Q: The target is a cupin type-1 domain-containing protein from leotiomyceta.

Target sequence: MYSITMPPAVSPPERYLIKKSTPYVPNSPFPVLIYRSALPPNPDVKSTCETIVPNNWLNGGVFSHYPAHHFHSVTNECYAIFKGHSQLLLGRGPLDPESADDTLVELRARDVIVIPAGVAHCNIKSSEDYGYVGLYPKGSPHYDNNFCKADTEETLEKTKNARAVPIPDSDPIYGLGGILVDIWKEAGSSR

Starting minibinder: MDAYELMKRFSGNREFNELVDAIFEHSFEDEEAFRKLREFLKKETGETFSREQLEKFFDELAQ

This is the structural model for those sequences.
Amino acid sequence: MYSITMPPAVSPPERYLIKKSTPYVPNSPFPVLIYRSALPPNPDVKSTCETIVPNNWLNGGVFSHYPAHHFHSVTNECYAIFKGHSQLLLGRGPLDPESADDTLVELRARDVIVIPAGVAHCNIKSSEDYGYVGLYPKGSPHYDNNFCKADTEETLEKTKNARAVPIPDSDPIYGLGGILVDIWKEAGSSR
Amino acid sequence: MDAYELMKRFSGNREFNELVDAIFEHSFEDEEAFRKLREFLKKETGETFSREQLEKFFDELAQ
Repeated sequence: MYSITMPPAVSPPERYLIKKSTPYVPNSPFPVLIYRSALPPNPDVKSTCETIVPNNWLNGGVFSHYPAHHFHSVTNECYAIFKGHSQLLLGRGPLDPESADDTLVELRARDVIVIPAGVAHCNIKSSEDYGYVGLYPKGSPHYDNNFCKADTEETLEKTKNARAVPIPDSDPIYGLGGILVDIWKEAGSSR
Repeated sequence: MDAYELMKRFSGNREFNELVDAIFEHSFEDEEAFRKLREFLKKETGETFSREQLEKFFDELAQ
């Protein structure tokens, strides 16, 4: 059966470059990418996975509001929002000073965000019904949780790990060789 | 053992991460996640953690 589906949004994803490390947070030379309204209308867990898993980003669970600042040092992460809305803080941990330049992004149902390994994130406020599928590139190890409070030596080690995570060959929305791959390869070549 | 040492030891462990995530997601109200976490830590470290000790650990992680 063919369903009548529109192609993924033709707009390029929004990019948020959070390159500068803090003493507690690696961050990344690769931008965070937000694909607005990229899921089919009225998404749920099943239709969300049907959209993204064929692009080799595998379902790692269903999650909700997560207030603890954290980053993963061994894998990239994709949130696919199927319900509600949230505000996400990117790029710093709880021991880093607040700044007027903080990167705050709003996410709503149908949005997809890709967070590079090393980029700290947490939910600041969310609707009661907020829910997302967390997806990870095929072949990635199970994620680690780093809460942005390690000492300098451990934080440097986690930074090396995050920088060693390979660029996926597939974009969660556009598939093999999609726009994520081009963007991140260009960012990686500019040392 | 403090929150730092727990995370350093178990941060890549799937069972531990799922329990930690459940506790944060449910605003520390997931009684089953706390019970399972206590059991996991007893099995892996030999230490018994009270609910109050674990809540303090998670508060310290998030502040």

A: All structures and binding outcomes here are computed predictions, with no experiment behind them.

Q: Round one is Y4D+M7R+F24L. Binder Y4 rests on target A150, M7 on target F147, and F24 on target Y66, A68 and F147. Is the variant predicted to bind more tightly or more loosely?

A: Far more loosely, by prediction, so the starting design remains the reference, the best so far. No reliable bound arrangement emerges. Putting charges at two packing positions while shrinking a third may spoil the fit, but no single mutation can be blamed.

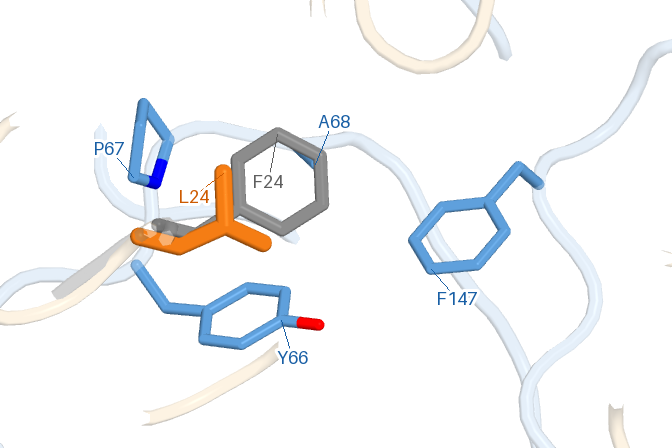
Binder F24L, overlaid on the earlier pose, with the old side chain gray, the new one orange, and target Y66, P67, A68 and F147 blue. Only one of the repeated predictions is pictured each time, with dashes for its possible hydrogen bonds; the text goes by what most predictions agree on, which may be fewer bonds.

Q: Binder E25, in helix 2, lies against target F63. Rate E25K: helps, hurts, or neutral?

A: It hurts predicted binding. The lysine hydrogen-bonds to the backbone of target V62, and its own backbone bonds to target S64, but the packing on F63 disappears. Binder F24 also trades target F147 for P67. The new bonds apparently fail to repay the lost packing.

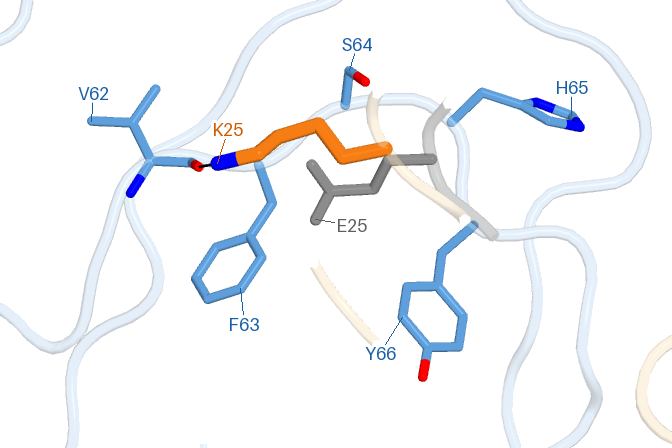
Binder E25K beside target V62, F63 and S64.

Q: Binder K8, in helix 1, only grazes target E154. Is K8R worth synthesizing, going by predicted binding?

A: Likely yes: predicted binding improves, and this becomes the reference. R8 forms a salt bridge with target E154. The charge is unchanged, so arginine's longer reach and broader charged group probably make the difference.

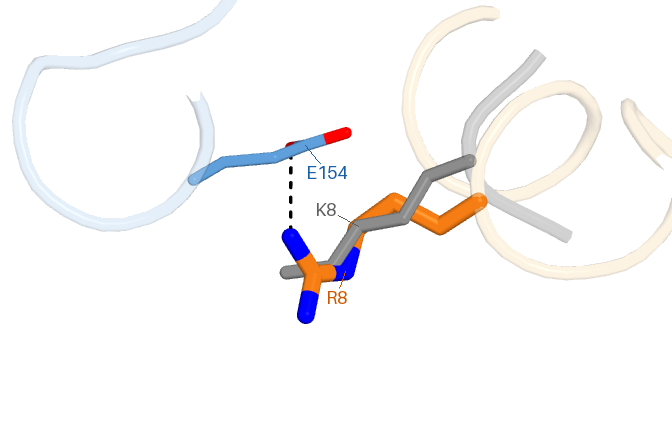
Binder K8R beside target E154.

Q: The binder's terminal Q63 hydrogen-bonds through its backbone to target K149. Is Q63E predicted to be tighter or looser?

A: Neither; it is predicted to bind about as well, and is not kept. The glutamate loses that bond and merely brushes target P94, L95 and K149. A chain end may be too mobile for the added charge to pair steadily with the lysine.

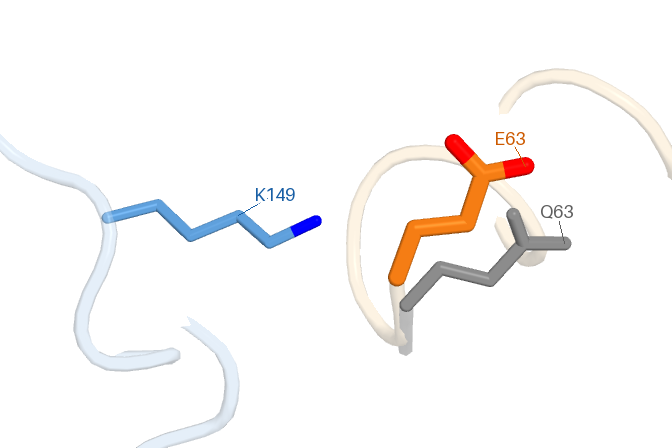
Binder Q63E beside target K149.

Q: Rate Y4M+E25F+L61F. In the reference, binder Y4 hydrogen-bonds to target E154, E25 meets target F63, and L61, in helix 4, leans on target F147.

A: It helps predicted binding, and all three mutations carry forward. Binder F25 lies against target F63, S64 and Y66, its backbone bonding to S64. Binder M4 and F61 both reach target K149, with F61 still covering target F147. A ring at position 25 plausibly suits its aromatic neighbors better than a carboxylate does, though this round cannot divide the credit.

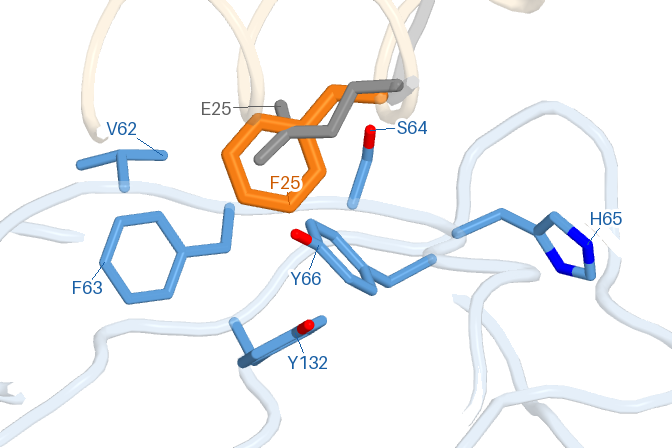
Binder E25F among target F63, S64, Y66 and Y132.

Q: Is G12A+F24V+F25W worth making? Binder loop residue G12 skims target H142, Y143 and D144; F24 covers target Y66, P67, A68 and F147; F25 covers target F63, S64 and Y66.

A: No, it is expected to bind far worse. The binder shifts on the target. V24 retains only target Y66 and P67, W25 loses target S64, and A12 just brushes target D144. A smaller side chain beside a bulkier one may unseat helix 2, or the loop may need glycine's flexibility.

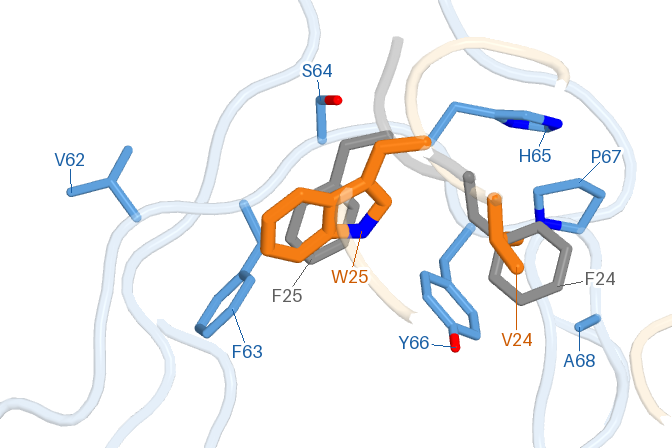
Binder F25W and F24V near target F63, Y66, P67 and A68.

Q: Does F25Q alone, replacing the binder's ring on target F63, S64 and Y66, tighten or loosen computed binding?

A: It loosens it in the model. Glutamine still reaches target F63 and Y66 and hydrogen-bonds to the backbone of target S64. In this setting, a flexible amide seems a poor substitute for a broad nonpolar face.

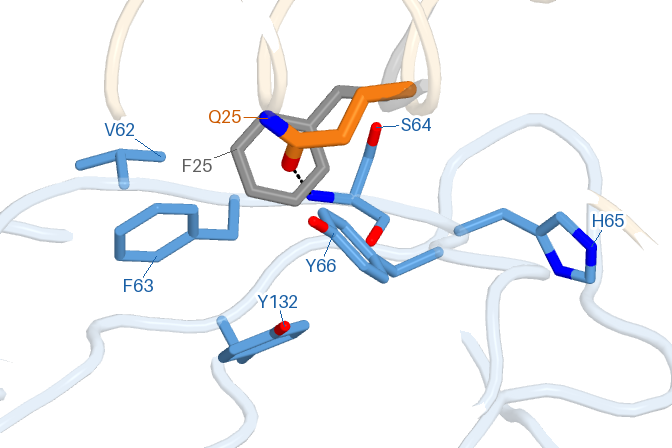
Binder F25Q with target F63, S64 and Y66.

Q: How does F24M+F25I+E60M rate? Binder F24 and F25 span the target loop around Y66, reaching target F147 and F63 respectively, while the backbone of binder E60 bonds to target K149.

A: It hurts predicted binding. M60 keeps the backbone bond, but M24 loses target P67 and I25 holds only target F63. Binder M4 and F61 also slip off target K149. Thinner coverage of the loop is a plausible cause.

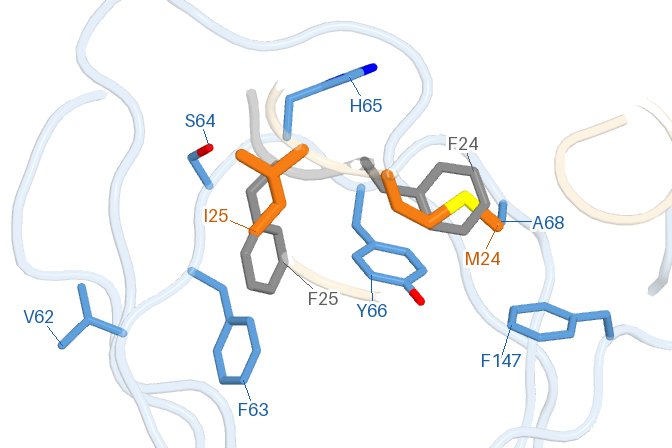
Binder F24M and F25I near target F63, Y66, A68 and F147.

Q: Would F24I alone merit synthesis? It removes the binder's ring from target Y66, P67, A68 and F147.

A: No, modelled binding is weaker. Isoleucine keeps those partners except P67, while binder F25 loses its backbone bond to target S64, and binder F61 leaves target K149. The branched side chain may change how the whole helix sits in this reference.

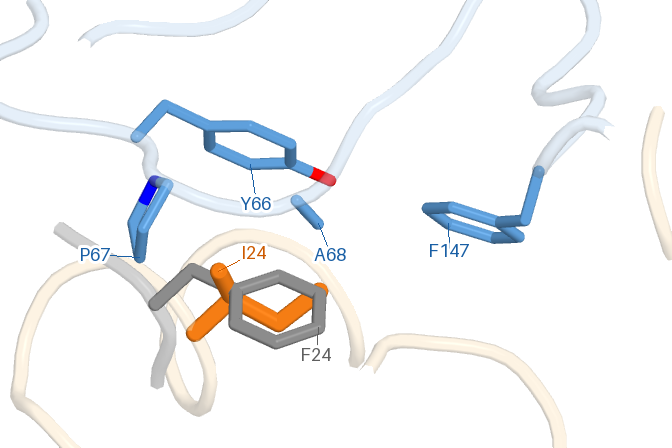
Binder F24I with target Y66, P67, A68 and F147.

Q: Is M4K+F61V+Q63E expected to be tighter or looser? Binder M4 rests on target K149, F61 on target F147 and K149, and Q63 now only skims target H69 and P94.

A: Tighter, by prediction, making this the reference. V61 keeps target F147, E63 bonds through its backbone to target K149, and K4 hardly reaches that lysine. Binder S11 gains hydrogen bonds to target N146 and K158, and binder N17 settles against target N145. Binder R8 loses its salt bridge, and F24 leaves target F147. The smaller valine might let the binder settle differently, but its role is not isolated.

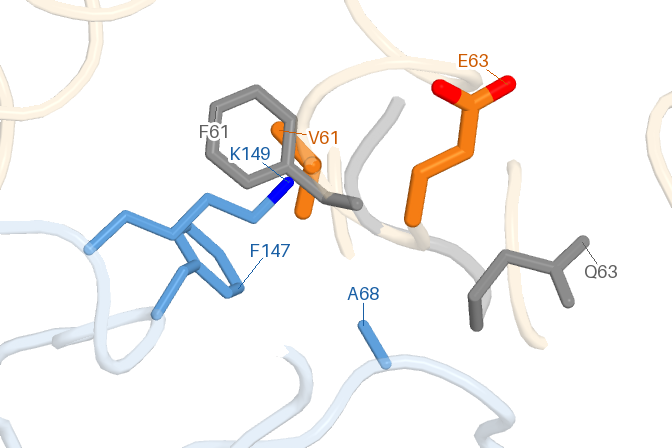
Binder F61V and Q63E near target A68, F147 and K149.

Q: Rate F24N+F25Y+V61S. Binder F24 now covers target Y66, P67 and A68, F25 covers target F63, S64 and Y66, and V61 meets target F147.

A: It hurts predicted binding severely, leaving no dependable complex to inspect. All three mutations add polarity at packing positions, and polar groups are costly to bury without partners, which may explain the loss.

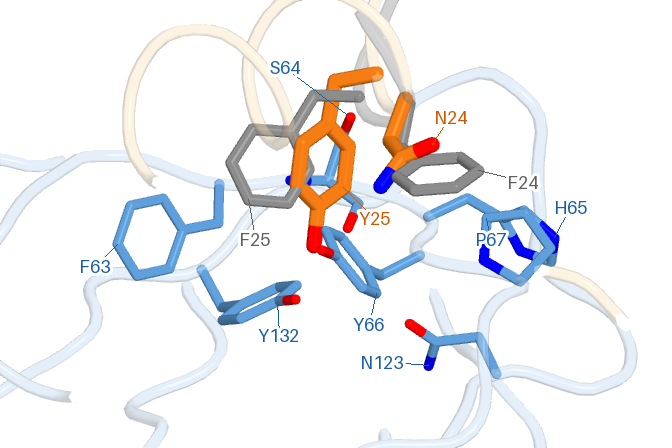
Binder F25Y and F24N, overlaid on the earlier pose, near target F63, Y66 and P67.

Q: Is R14P+V20T+R38K worth synthesizing? Binder R14 leans on target H142, V20 grazes target Y66 and F147, and R38, in helix 3, has no lasting partner on the target.

A: No, it is predicted to bind worse. P14 still meets target H142, which gains a hydrogen bond from binder E18. T20 only brushes target N145, and K38 stays unengaged. The contacts do not explain the decline; proline might disturb the start of helix 2.

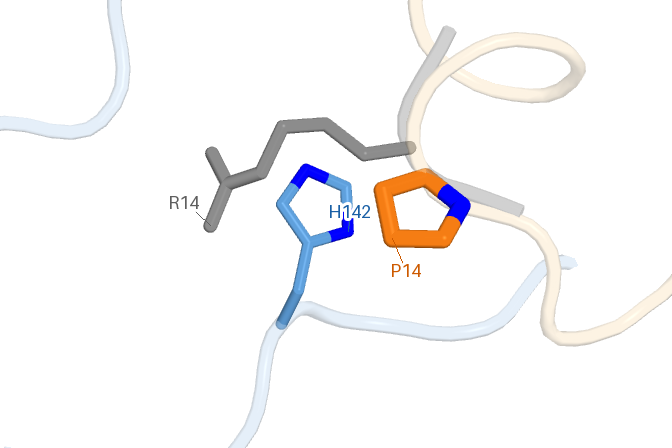
Binder R14P beside target H142.

Q: On this newer reference, binder F25 still covers target F63, S64 and Y66. Is F25Q modelled as tighter or looser here?

A: Looser again, in the prediction. Glutamine makes the same contacts as before. Binder F24 regains target F147, but binder S11 loses its bonds to target N146 and K158, suggesting that position 25 influences how distant parts of the interface sit.

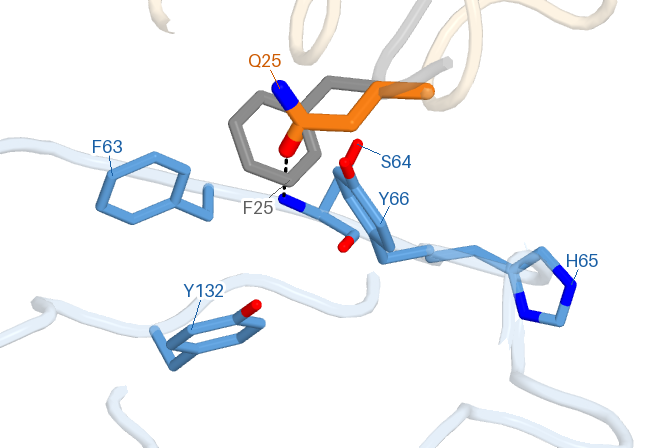
Binder F25Q among target F63, S64, Y66 and Y132.

Q: Does D21V+F24Y+E63M help, hurt, or neither? Binder D21 hydrogen-bonds to target Y66, Y143 and N145, F24 covers target Y66 through A68, and E63's backbone bonds to target K149.

A: It hurts greatly in the prediction, with no trustworthy placement of the binder. Valine cannot make the side-chain bonds with which aspartate links two target loops. That is a reasonable suspect, although the other mutations may contribute.

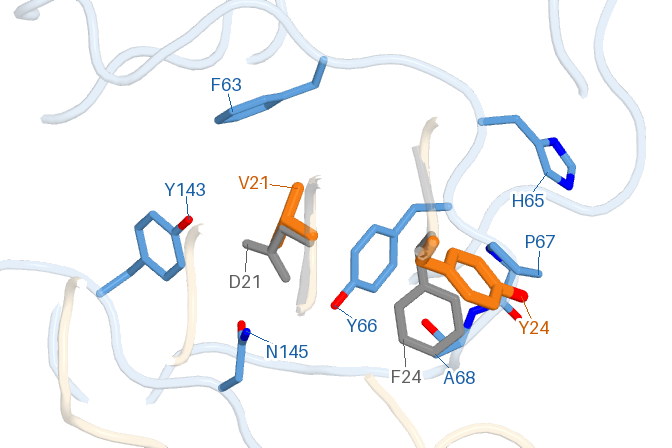
Binder F24Y and D21V, overlaid on the earlier pose, near target Y66, Y143 and N145.

Q: Is R8Y+S11E+E60Q worth making? Binder R8 now only grazes target E154, S11 hydrogen-bonds to target N145, N146 and K158, and E60's backbone bonds to target K149.

A: No, expected binding is far weaker, and the bound arrangement is too uncertain to read. Glutamate may be too long for serine's close polar niche, though the three mutations cannot be separated.

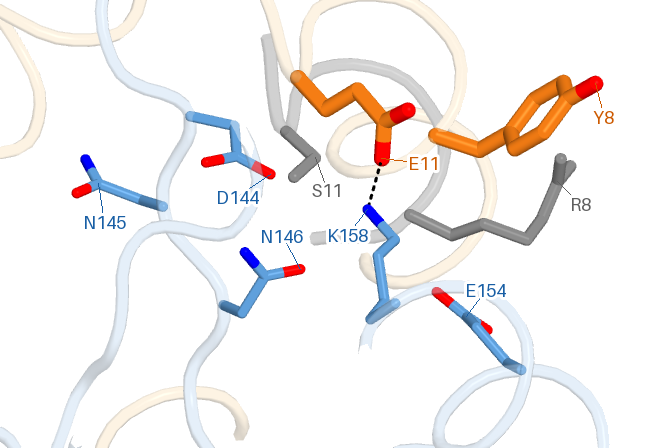
Binder S11E and R8Y near target N145, N146, E154 and K158.

Q: Is F24M+A62S+E63K predicted to bind more tightly or more loosely? Binder F24 sits on target Y66 through A68, A62 has no consistent contact, and E63 has its backbone bond to target K149.

A: Neither; predicted binding is similar, so the reference stands. M24 keeps the ring's partners and adds target F147, S62 meets target A68, and K63 loses the bond. Binder F28 also reaches target P67. Flexible, nonpolar methionine appears tolerable here, with gains perhaps offsetting losses.

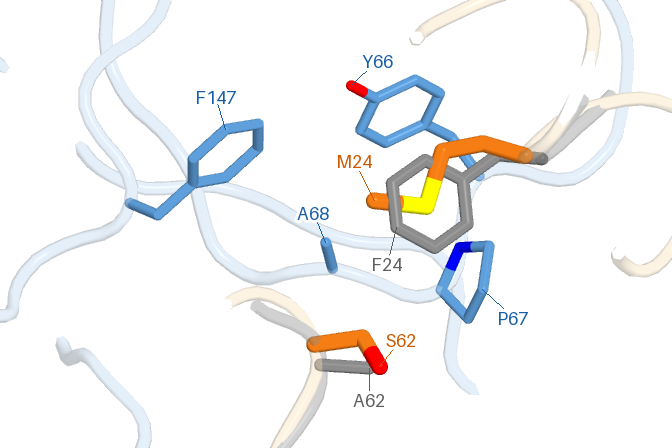
Binder F24M and A62S with target Y66, P67, A68 and F147.

Q: Rate L6I+F24I+F25Q. Binder L6, in helix 1, makes no regular target contact, while F24 and F25 together cover target F63, S64 and Y66 through A68.

A: Neutral by prediction, and not carried forward. I24 adds target F147, and Q25 meets target F63 and Y66 and bonds to S64's backbone. Binder K4 gains a salt bridge with target D151, while binder S11 loses target N146 and K158. F24I on an earlier reference and F25Q each hurt alone, so their effects seem to depend on context. The contacts do not clearly show why.

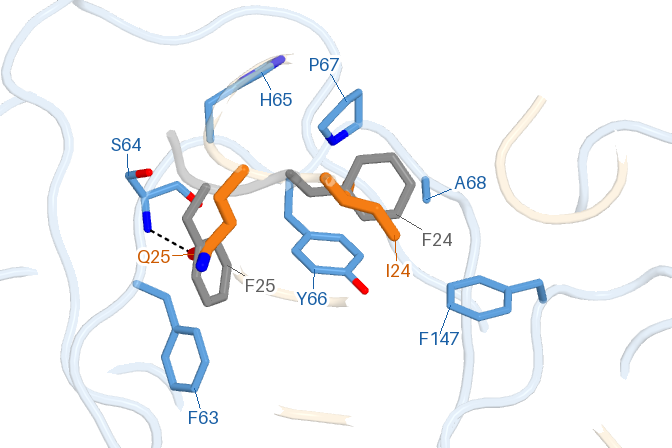
Binder F25Q and F24I near target F63, Y66, P67 and F147.

Q: Does F25A+E60D+V61L merit synthesis? Binder F25 lies on target F63, S64 and Y66, E60's backbone bonds to target K149, and V61 touches target F147.

A: No, it is predicted to bind far worse. D60 and L61 preserve their positions' contacts, but A25 retains only the backbone bond to target S64, and binder S11 loses target N146 and K158. Alanine is probably too small to cover the aromatic patch, though the helix 4 mutations may share responsibility.

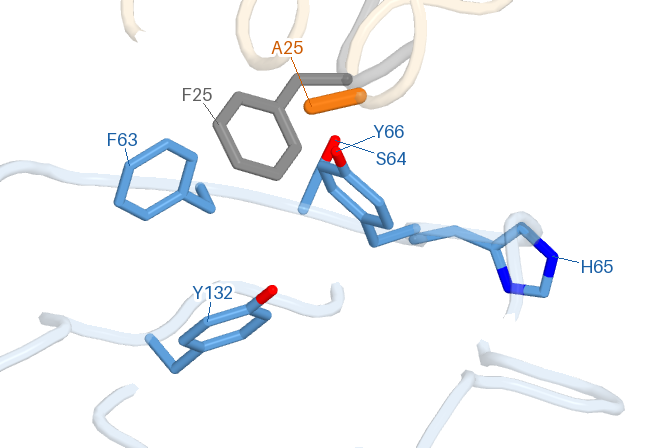
Binder F25A with target F63, S64 and Y66.

Q: Which design is best overall?

A: The one from round ten, carrying Y4K+K8R+E25F+L61V+Q63E relative to the start. Its predicted binding is far better than the starting design's, and its interface is modelled with confidence.

Final sequence: MDAKELMRRFSGNREFNELVDAIFFHSFEDEEAFRKLREFLKKETGETFSREQLEKFFDEVAE

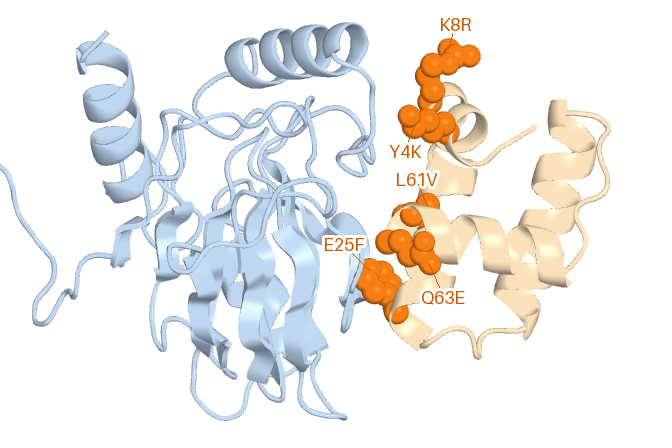
The final complex, with the target pale blue, the binder pale orange, and side chains that differ from the start as orange spheres.

Q: What does this target want from a binder?

A: The predictions favor broad nonpolar side chains on helix 2: phenylalanine at binder position 25 against target F63 and Y66, and at 24 across target Y66, P67 and A68. Methionine or isoleucine at 24, and glutamine at 25, break even only in particular combinations.

Beside that patch they favor short polar residues, with binder D21 linking target Y66, Y143 and N145, and binder S11 engaging target N145, N146 and K158, though neither is mutated alone. Binder R14 and N17 extend this contact along target H142 and Y143. Nonpolar binder M7 and V61 cover target F147, while binder positions 60 and 63 hold target K149 through backbone atoms. Arginine is favored over lysine at binder position 8, although its salt bridge does not persist.

The predictions argue against lysine or a tiny side chain at binder position 25, making several packing positions polar at once, and combinations that replace binder S11 or D21.